User: The target is a Tlde1 domain-containing protein from Enterobacteriaceae.

Target sequence: MAWTYYQSTGELWHKGKLVGTGYSGNLTNKNNPDRQHVKGMGLLPRGTYHIGGHSNSKGPMTIILKMTSGESFGRSAFRIHGERKPPKPAGFASEGCIIMGPHVRSKVILSSDRTLGLYGEVLGSSAGLRSVCILYGFR

Starting minibinder: NKEEILKIMEEILKILEEMLKKSGGDSEKLKQAIDQVEYFIDEVKDDEEEEYSSDFIKVLIKFLIKLLQ

Modelled complex:
């Protein structure tokens, strides 16, 4: 079953359960689905990704992602990693990657599910999805 | 729990430091592993999540084995 990340909330879901909450994007762009295109400060773009191996390139247990579908906006080197080393302040580590705590990263690394779907909004959490269900349900 | 995980991580750090001493202080891989564990300990301390399982230590060990190859 694929992992699911939502840009607007920073939530990572797997097997119908919330696994953890992080963020993507920096400054005024953080967690804003309309800002995924901003180079260096935007979000990990919507699409699908293969979850690869892990490294130490952005600190311990940096997870490598490879986009398999969607618009990359000319970017590469997609990752899930942690906050920068102290004394650098928390909340500013994303240059377009997903930031997650160590417990979340460990669960992703151990999982046999190596597909990540990336969406703007949480399903059923906005008026948009519920409105679609209501509109088409009267048919 | 998180406190027990942190204690185990501190013990791993001590073991790595002893290995570095026995190598005469010249192993770059051991220095790198120590730095990564110190960084990781700080991350765990700052994490709001309090429920850590023994699976976390399993991943840490796999990461360290790969780093030390």
């Amino acid at each position: 079953m694929a992992w699911t990340y939502y840009q607007s909330t920073g939530e990572l879901w797997h097997k119908g359960k919330l696994v953890g909450t992080g963020y993507s994007g920096n400054l005024t762009n953080k967690n804003n689905p309309d800002r995924q295109h901003v180079k260096g400060m935007g979000l990990l773009p919507r699409g699908t990704y293969h979850i690869g191996g892990h490294s130490n390139s952005k600190g311990p247990m940096t997870i490598i992602l490879k986009m398999t579908s969607g618009e990359s906006f000319g970017r590469s080197a997609f990752r899930i990693h942690g906050e920068r080393k102290p004394p650098k302040p928390a909340g500013f580590a994303s240059e377009g990657c997903i930031i997650m705590g160590p417990h979340v990263r460990s669960k992703v690394i151990l999982s046999s599910d190596r597909t990540l779907g990336l969406y703007g909004e949480v399903l059923g959490s906005s008026a948009g999805l519920r409105s679609v269900c209501i509109l088409y349900g009267f048919r | 729990n998180k406190e027990e995980i942190l204690k185990i991580m501190e013990e791993i750090l001590k073991i790595l430091e002893e290995m570095l001493k026995k190598s005469g202080g010249d192993s770059e891989k051991l220095k790198q592993a120590i730095d990564q564990v110190e960084y990781f300990i700080d991350e765990v301390k700052d994490d709001e999540e309090e429920e850590y399982s023994s699976d976390f230590i399993k991943v840490l060990i796999k990461f360290l084995i790969k780093l030390l190859q």

Advisor: All structures and outcomes here are computed predictions, untested by experiment.

User: Is the Q36N+E49Q variant predicted to strengthen or weaken binding?

Advisor: Predicted to weaken it. In the parent, the best design so far, Q36 on helix 2 lies against target N56 and P60, and loop residue E49 meets target H103. The shorter asparagine may lack reach, but the variant cannot be placed reliably, and either substitution could be responsible.

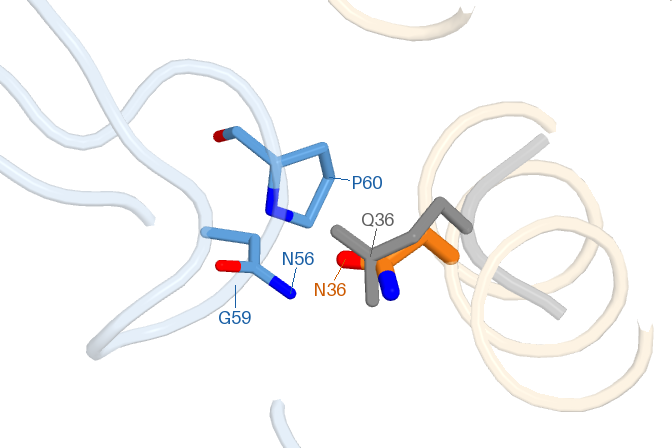
Q36N beside target N56 and P60, with the old side chain gray, the new one orange and target residues blue. Throughout, dashed lines are the polar contacts of just the one model drawn; the description keeps to bonds found in a majority of the models.

User: Should E43Q+L67R go into the affinity-maturation round?

Advisor: No; it is predicted to undermine binding severely. Binder E43 on helix 2 touches target P102 and forms a salt bridge with target R105, while L67 on helix 3 only grazes target N56. No dependable complex emerges, plausibly because neutral glutamine cannot keep the charge pair.

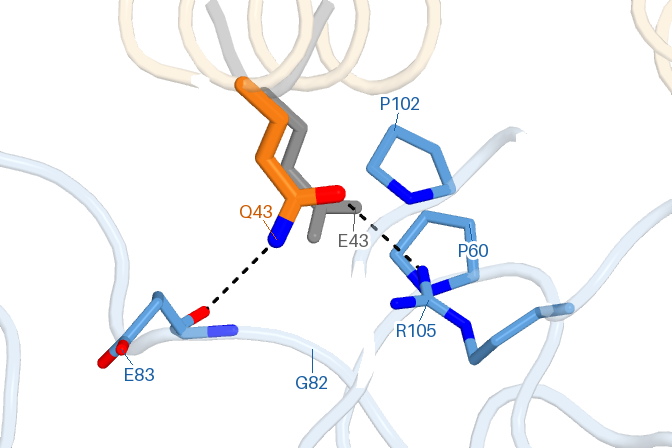
E43Q near target P102 and R105.

User: Is Q36Y+D47Y+Y52L likely to make the binder stickier?

Advisor: No, it is predicted to be much less sticky, with no clear binding mode. Besides enlarging Q36, it alters two binder loop residues touching target H103: Y52 and D47, which also hydrogen-bonds to that histidine. A bulky tyrosine may be unable to reproduce the short carboxylate's bond.

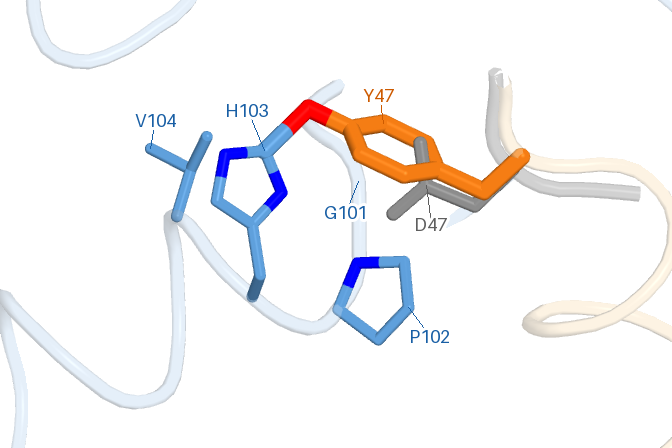
D47Y beside target P102 and H103.

User: What happens when the binder carries Q36R+K66R?

Advisor: Predicted binding deteriorates. The parent's Q36 meets target N56 and P60, and its K66 on helix 3 just brushes target H54. Extra positive charge at 36 may suit this basic site poorly, though the arginines' placement is uncertain.

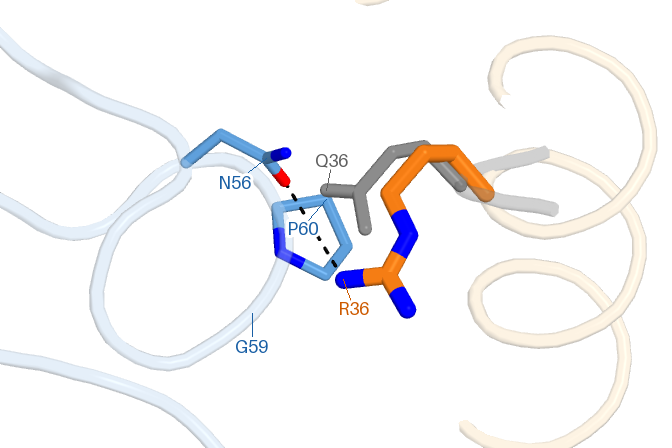
Q36R near target N56, G59 and P60.

User: What would you expect from Y39F+F63D?

Advisor: Expect weaker binding, with no well-defined complex. Binder Y39 on helix 2 rests against target G59, P60, R84 and K85 and hydrogen-bonds to the target's E83 backbone, using a hydroxyl phenylalanine lacks. Binder F63 on helix 3 covers target H54, N56, P60 and M61, where aspartate would put charge against partly nonpolar surface. Either could hurt.

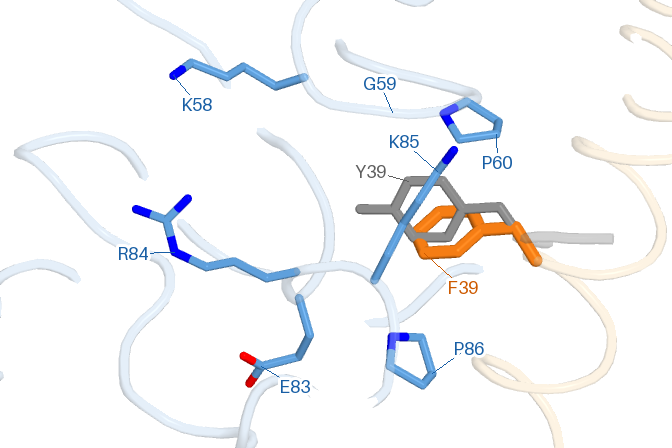
Y39F among target P60, E83, R84 and K85.

User: Estimate whether Q36V+E43R improves, impairs, or maintains binding.

Advisor: It greatly impairs predicted binding and leaves the binder's position unresolved. Arginine at 43 would turn the attraction to target R105 into repulsion, while valine removes the amide beside target N56.

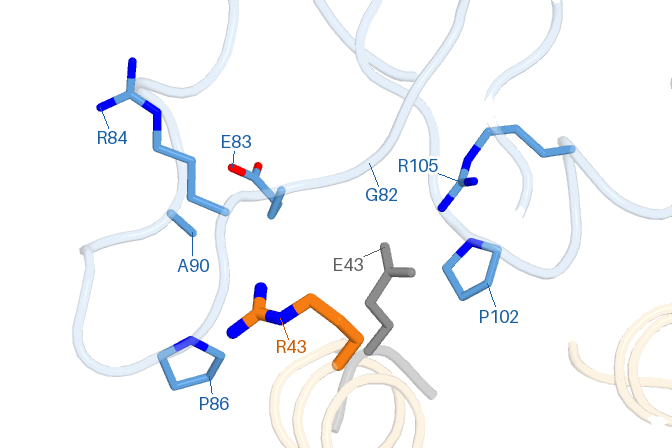
E43R near target E83, P102 and R105.

User: Is E43W+D55W predicted to strengthen or weaken binding?

Advisor: Predicted to weaken it sharply. The binder gives up E43, which pairs with target R105, and D55 on helix 3, which touches target L110. Losing the salt bridge is a plausible cause, but there is no trustworthy structure to separate that from added bulk.

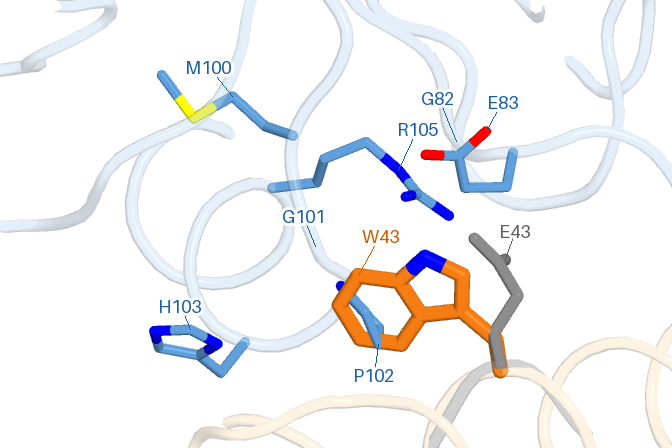
E43W laid onto the parent's pose, near target P102 and R105.

User: Should Y39W+E51N go into the affinity-maturation round?

Advisor: Yes; it is predicted to boost binding greatly, and this variant becomes the parent. Binder W39 keeps the contacts with target G59, P60, R84 and K85, though without the bond to target E83. Its larger indole may cover the proline and the long side chains' nonpolar stems more fully. Binder loop position 51 has no lasting target contact before or after, so tryptophan is the likelier contributor, but its effect is not isolated.

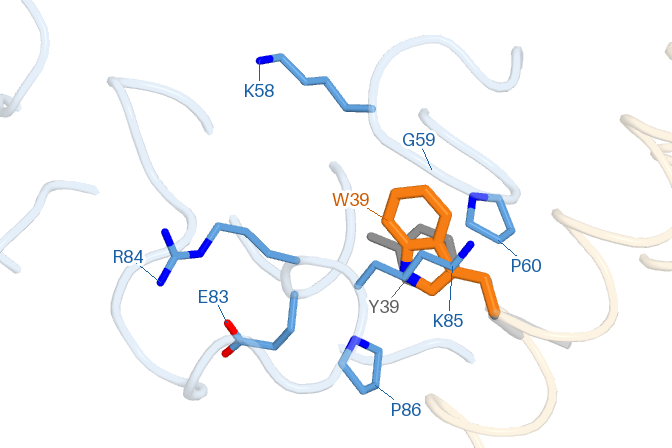
Y39W among target G59, P60, R84 and K85.

User: Is I5V+K62M+F63Y likely to make the binder stickier?

Advisor: No, it is modelled as less sticky. Binder position 5 on helix 1 stays off the interface, and 62 trades glancing contacts with target H54 and I109 for one with L110. Binder Y63 keeps the same partners as F63, so the contacts offer no clear explanation.

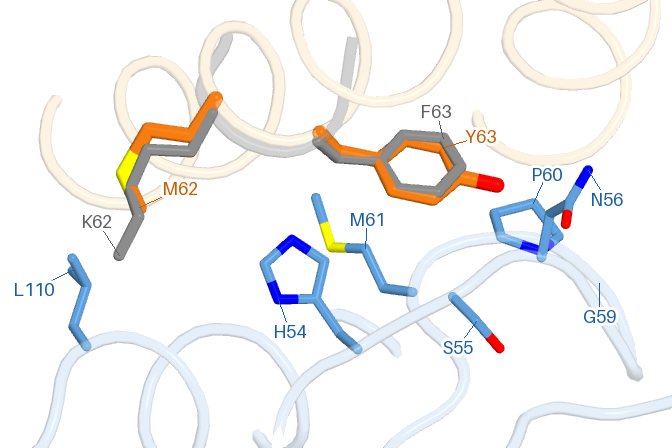
F63Y and K62M near target H54, P60, M61 and L110.

User: What happens when the binder carries Y52R+V59I?

Advisor: Predicted binding deteriorates badly, and no convincing complex forms. Binder Y52 leans on target H103, while V59 on helix 3 nestles among target M61, S106, I109 and L110. Arginine sacrifices an aromatic contact, and isoleucine may crowd a snug site.

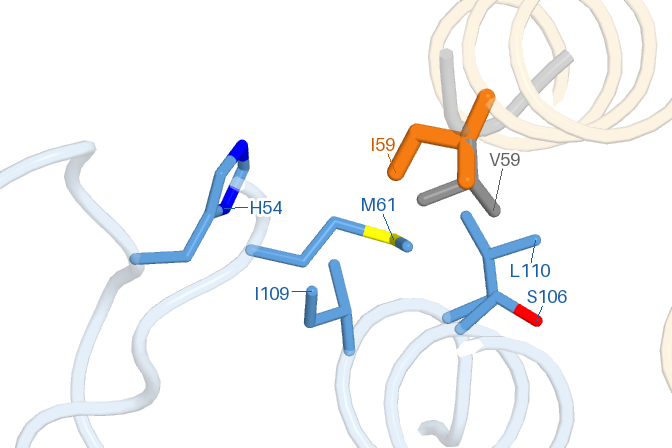
V59I among target M61, S106, I109 and L110.

User: What would you expect from Y52F+F56H+V59F?

Advisor: Expect much weaker binding. Binder F56 on helix 3 sits against target P102, H103 and S106, and histidine makes that contact more polar. Phenylalanine may overfill the space at binder position 59, and it removes the hydroxyl at 52. The new geometry is too uncertain to distinguish these effects.

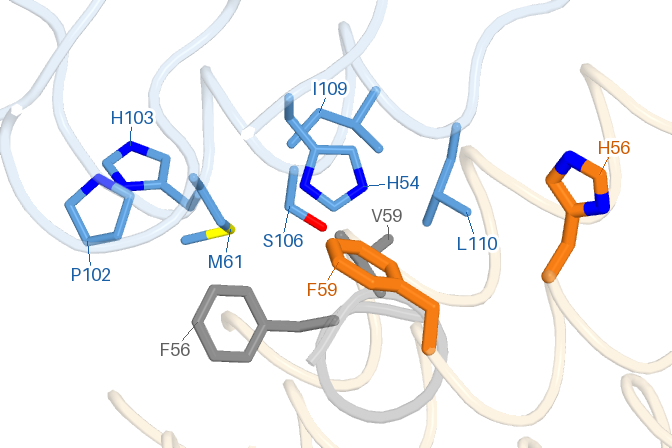
V59F and F56H near target M61, P102, H103 and S106.

User: Estimate whether E49Q+F63Y improves, impairs, or maintains binding.

Advisor: It impairs predicted binding. Binder Q49 still touches target H103, and binder Y63 keeps target H54, P60 and M61, but both Y63 and L67 lose contact with target N56. The added hydroxyl may disturb local packing, although E49Q could also contribute.

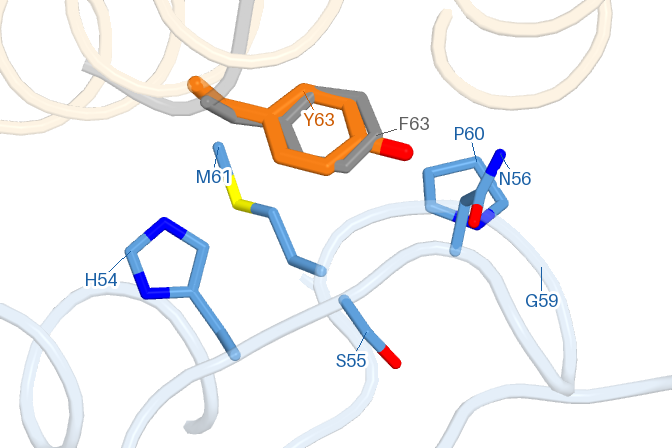
F63Y beside target H54, N56, P60 and M61.

User: Is F40D+K66R predicted to strengthen or weaken binding?

Advisor: Predicted to weaken it drastically, with no settled binding mode. Binder F40 on helix 2 covers target P60, M61 and P102, a nonpolar patch where burying aspartate would probably be costly. In this parent, K66 hydrogen-bonds to the target's H54 backbone, which arginine might also disrupt.

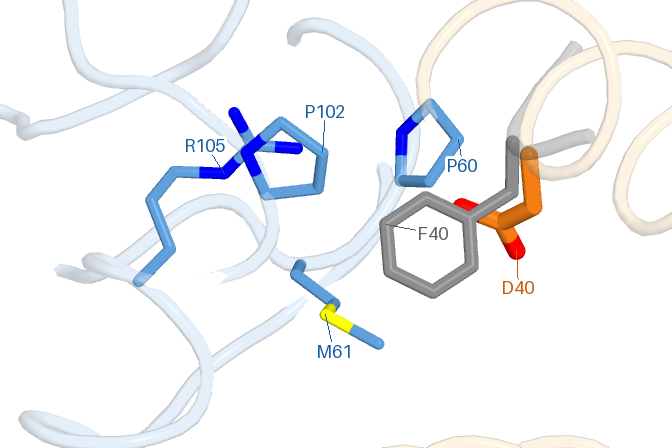
F40D against target P60, M61 and P102.

User: Should E49S+L60N+K66L go into the affinity-maturation round?

Advisor: Yes; it is predicted to boost binding, and all three substitutions enter the parent. Binder L66 gives up the backbone hydrogen bond but lies along target H54, S55 and N56. Binder S49 still meets target H103, whose backbone gains hydrogen bonds from binder D47 and Y52, and binder K62 settles against target H54.

Meanwhile, binder N60, Q36, D55 and V59 lose contact with target M61, P60, L110 and I109, respectively. Broader packing at 66 and a better-seated loop may outweigh those losses, though no single substitution can be credited.

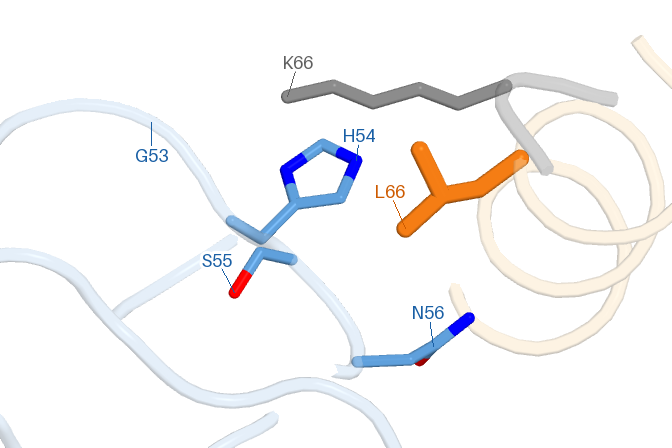
K66L alongside target H54, S55 and N56.

User: Is Q36D+K62M+F63Y likely to make the binder stickier?

Advisor: No, it is predicted to be far less sticky. The parent's Q36 touches target N56, its K62 target H54, and its F63 target N56, P60 and M61. Changing all three may unsettle this edge of the interface, but the new contacts cannot be assigned.

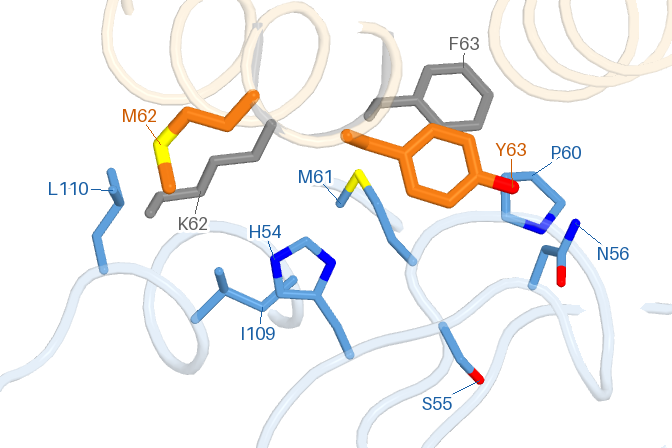
F63Y and K62M near target H54, N56, P60 and M61.

User: What happens when the binder carries Q36D+S49E?

Advisor: Predicted binding falls steeply, without a reliable structure. Aspartate is shorter and less helix-friendly than glutamine, so it may lose target N56. Restoring glutamate at binder position 49 might also undo the loop's fit around target H103.

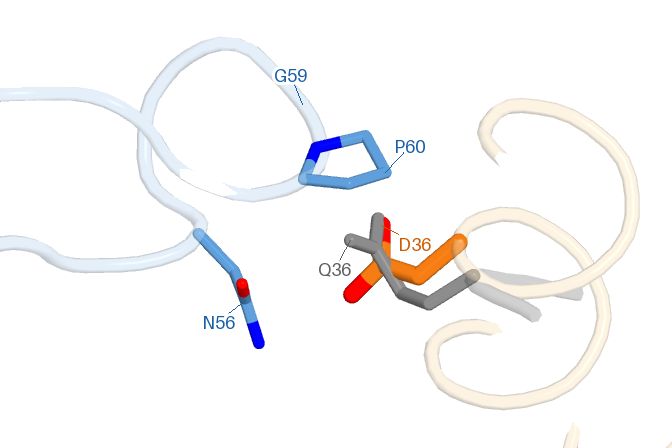
Q36D near target N56 and P60.

User: What would you expect from D35G+E43K+L67F?

Advisor: Expect far weaker binding. Binder D35 and E43 pair with target K85 and R105, and both acids disappear. Lysine could repel R105 and glycine could loosen helix 2, while binder L67 has little contact to lose. The variant's placement is unclear.

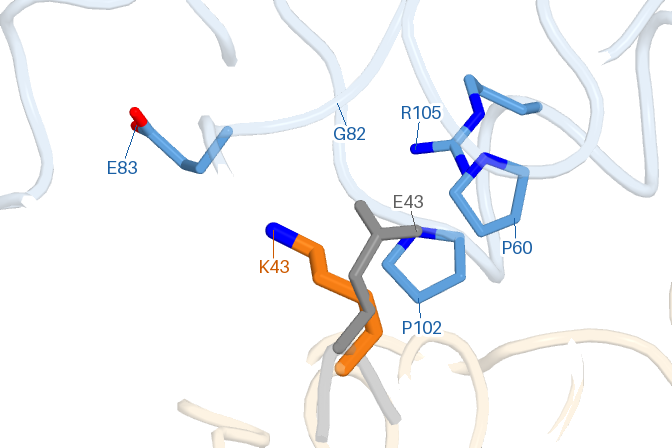
E43K laid onto the parent's pose, near target P102 and R105.

User: Which design is best overall, and what does this target want?

Advisor: The best carries Y39W+E49S+E51N+L60N+K66L. It is predicted to bind far better than the start, with a confidently modelled interface.

Final sequence: NKEEILKIMEEILKILEEMLKKSGGDSEKLKQAIDQVEWFIDEVKDDESENYSSDFIKVNIKFLILLLQ

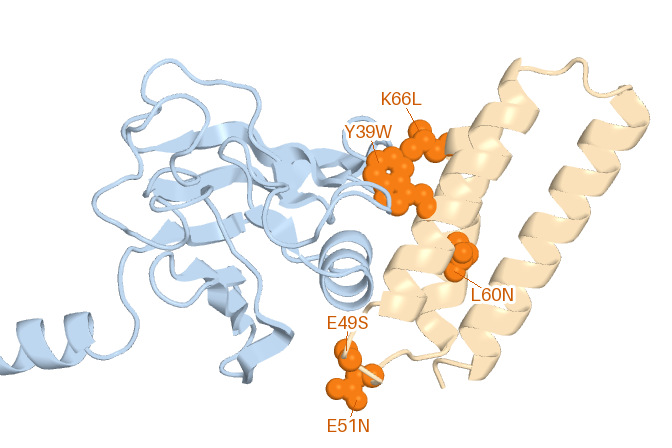
The final complex, with the target pale blue, the binder pale orange and side chains that differ from the start as orange spheres.

The predictions favor a nonpolar center, with binder F40, V44, F56, V59 and F63 covering the surface around target P60, M61 and P102. Beside it, they favor acids at binder positions 35 and 43 for target K85 and R105, and a large aromatic at 39, where tryptophan in the final model also hydrogen-bonds to the target's E83 backbone. At the edges, binder D47 and Y52 hydrogen-bond to target H103 with a small S49 nearby, while binder Q36, K62 and L66 line the target stretch from H54 to N56.

Because every variant combines substitutions, the cautions are inferences. The predictions argue against removing the binder's charge at 43, making its central aromatics more polar (even F63Y), enlarging V59, or replacing Q36, D47 or Y52.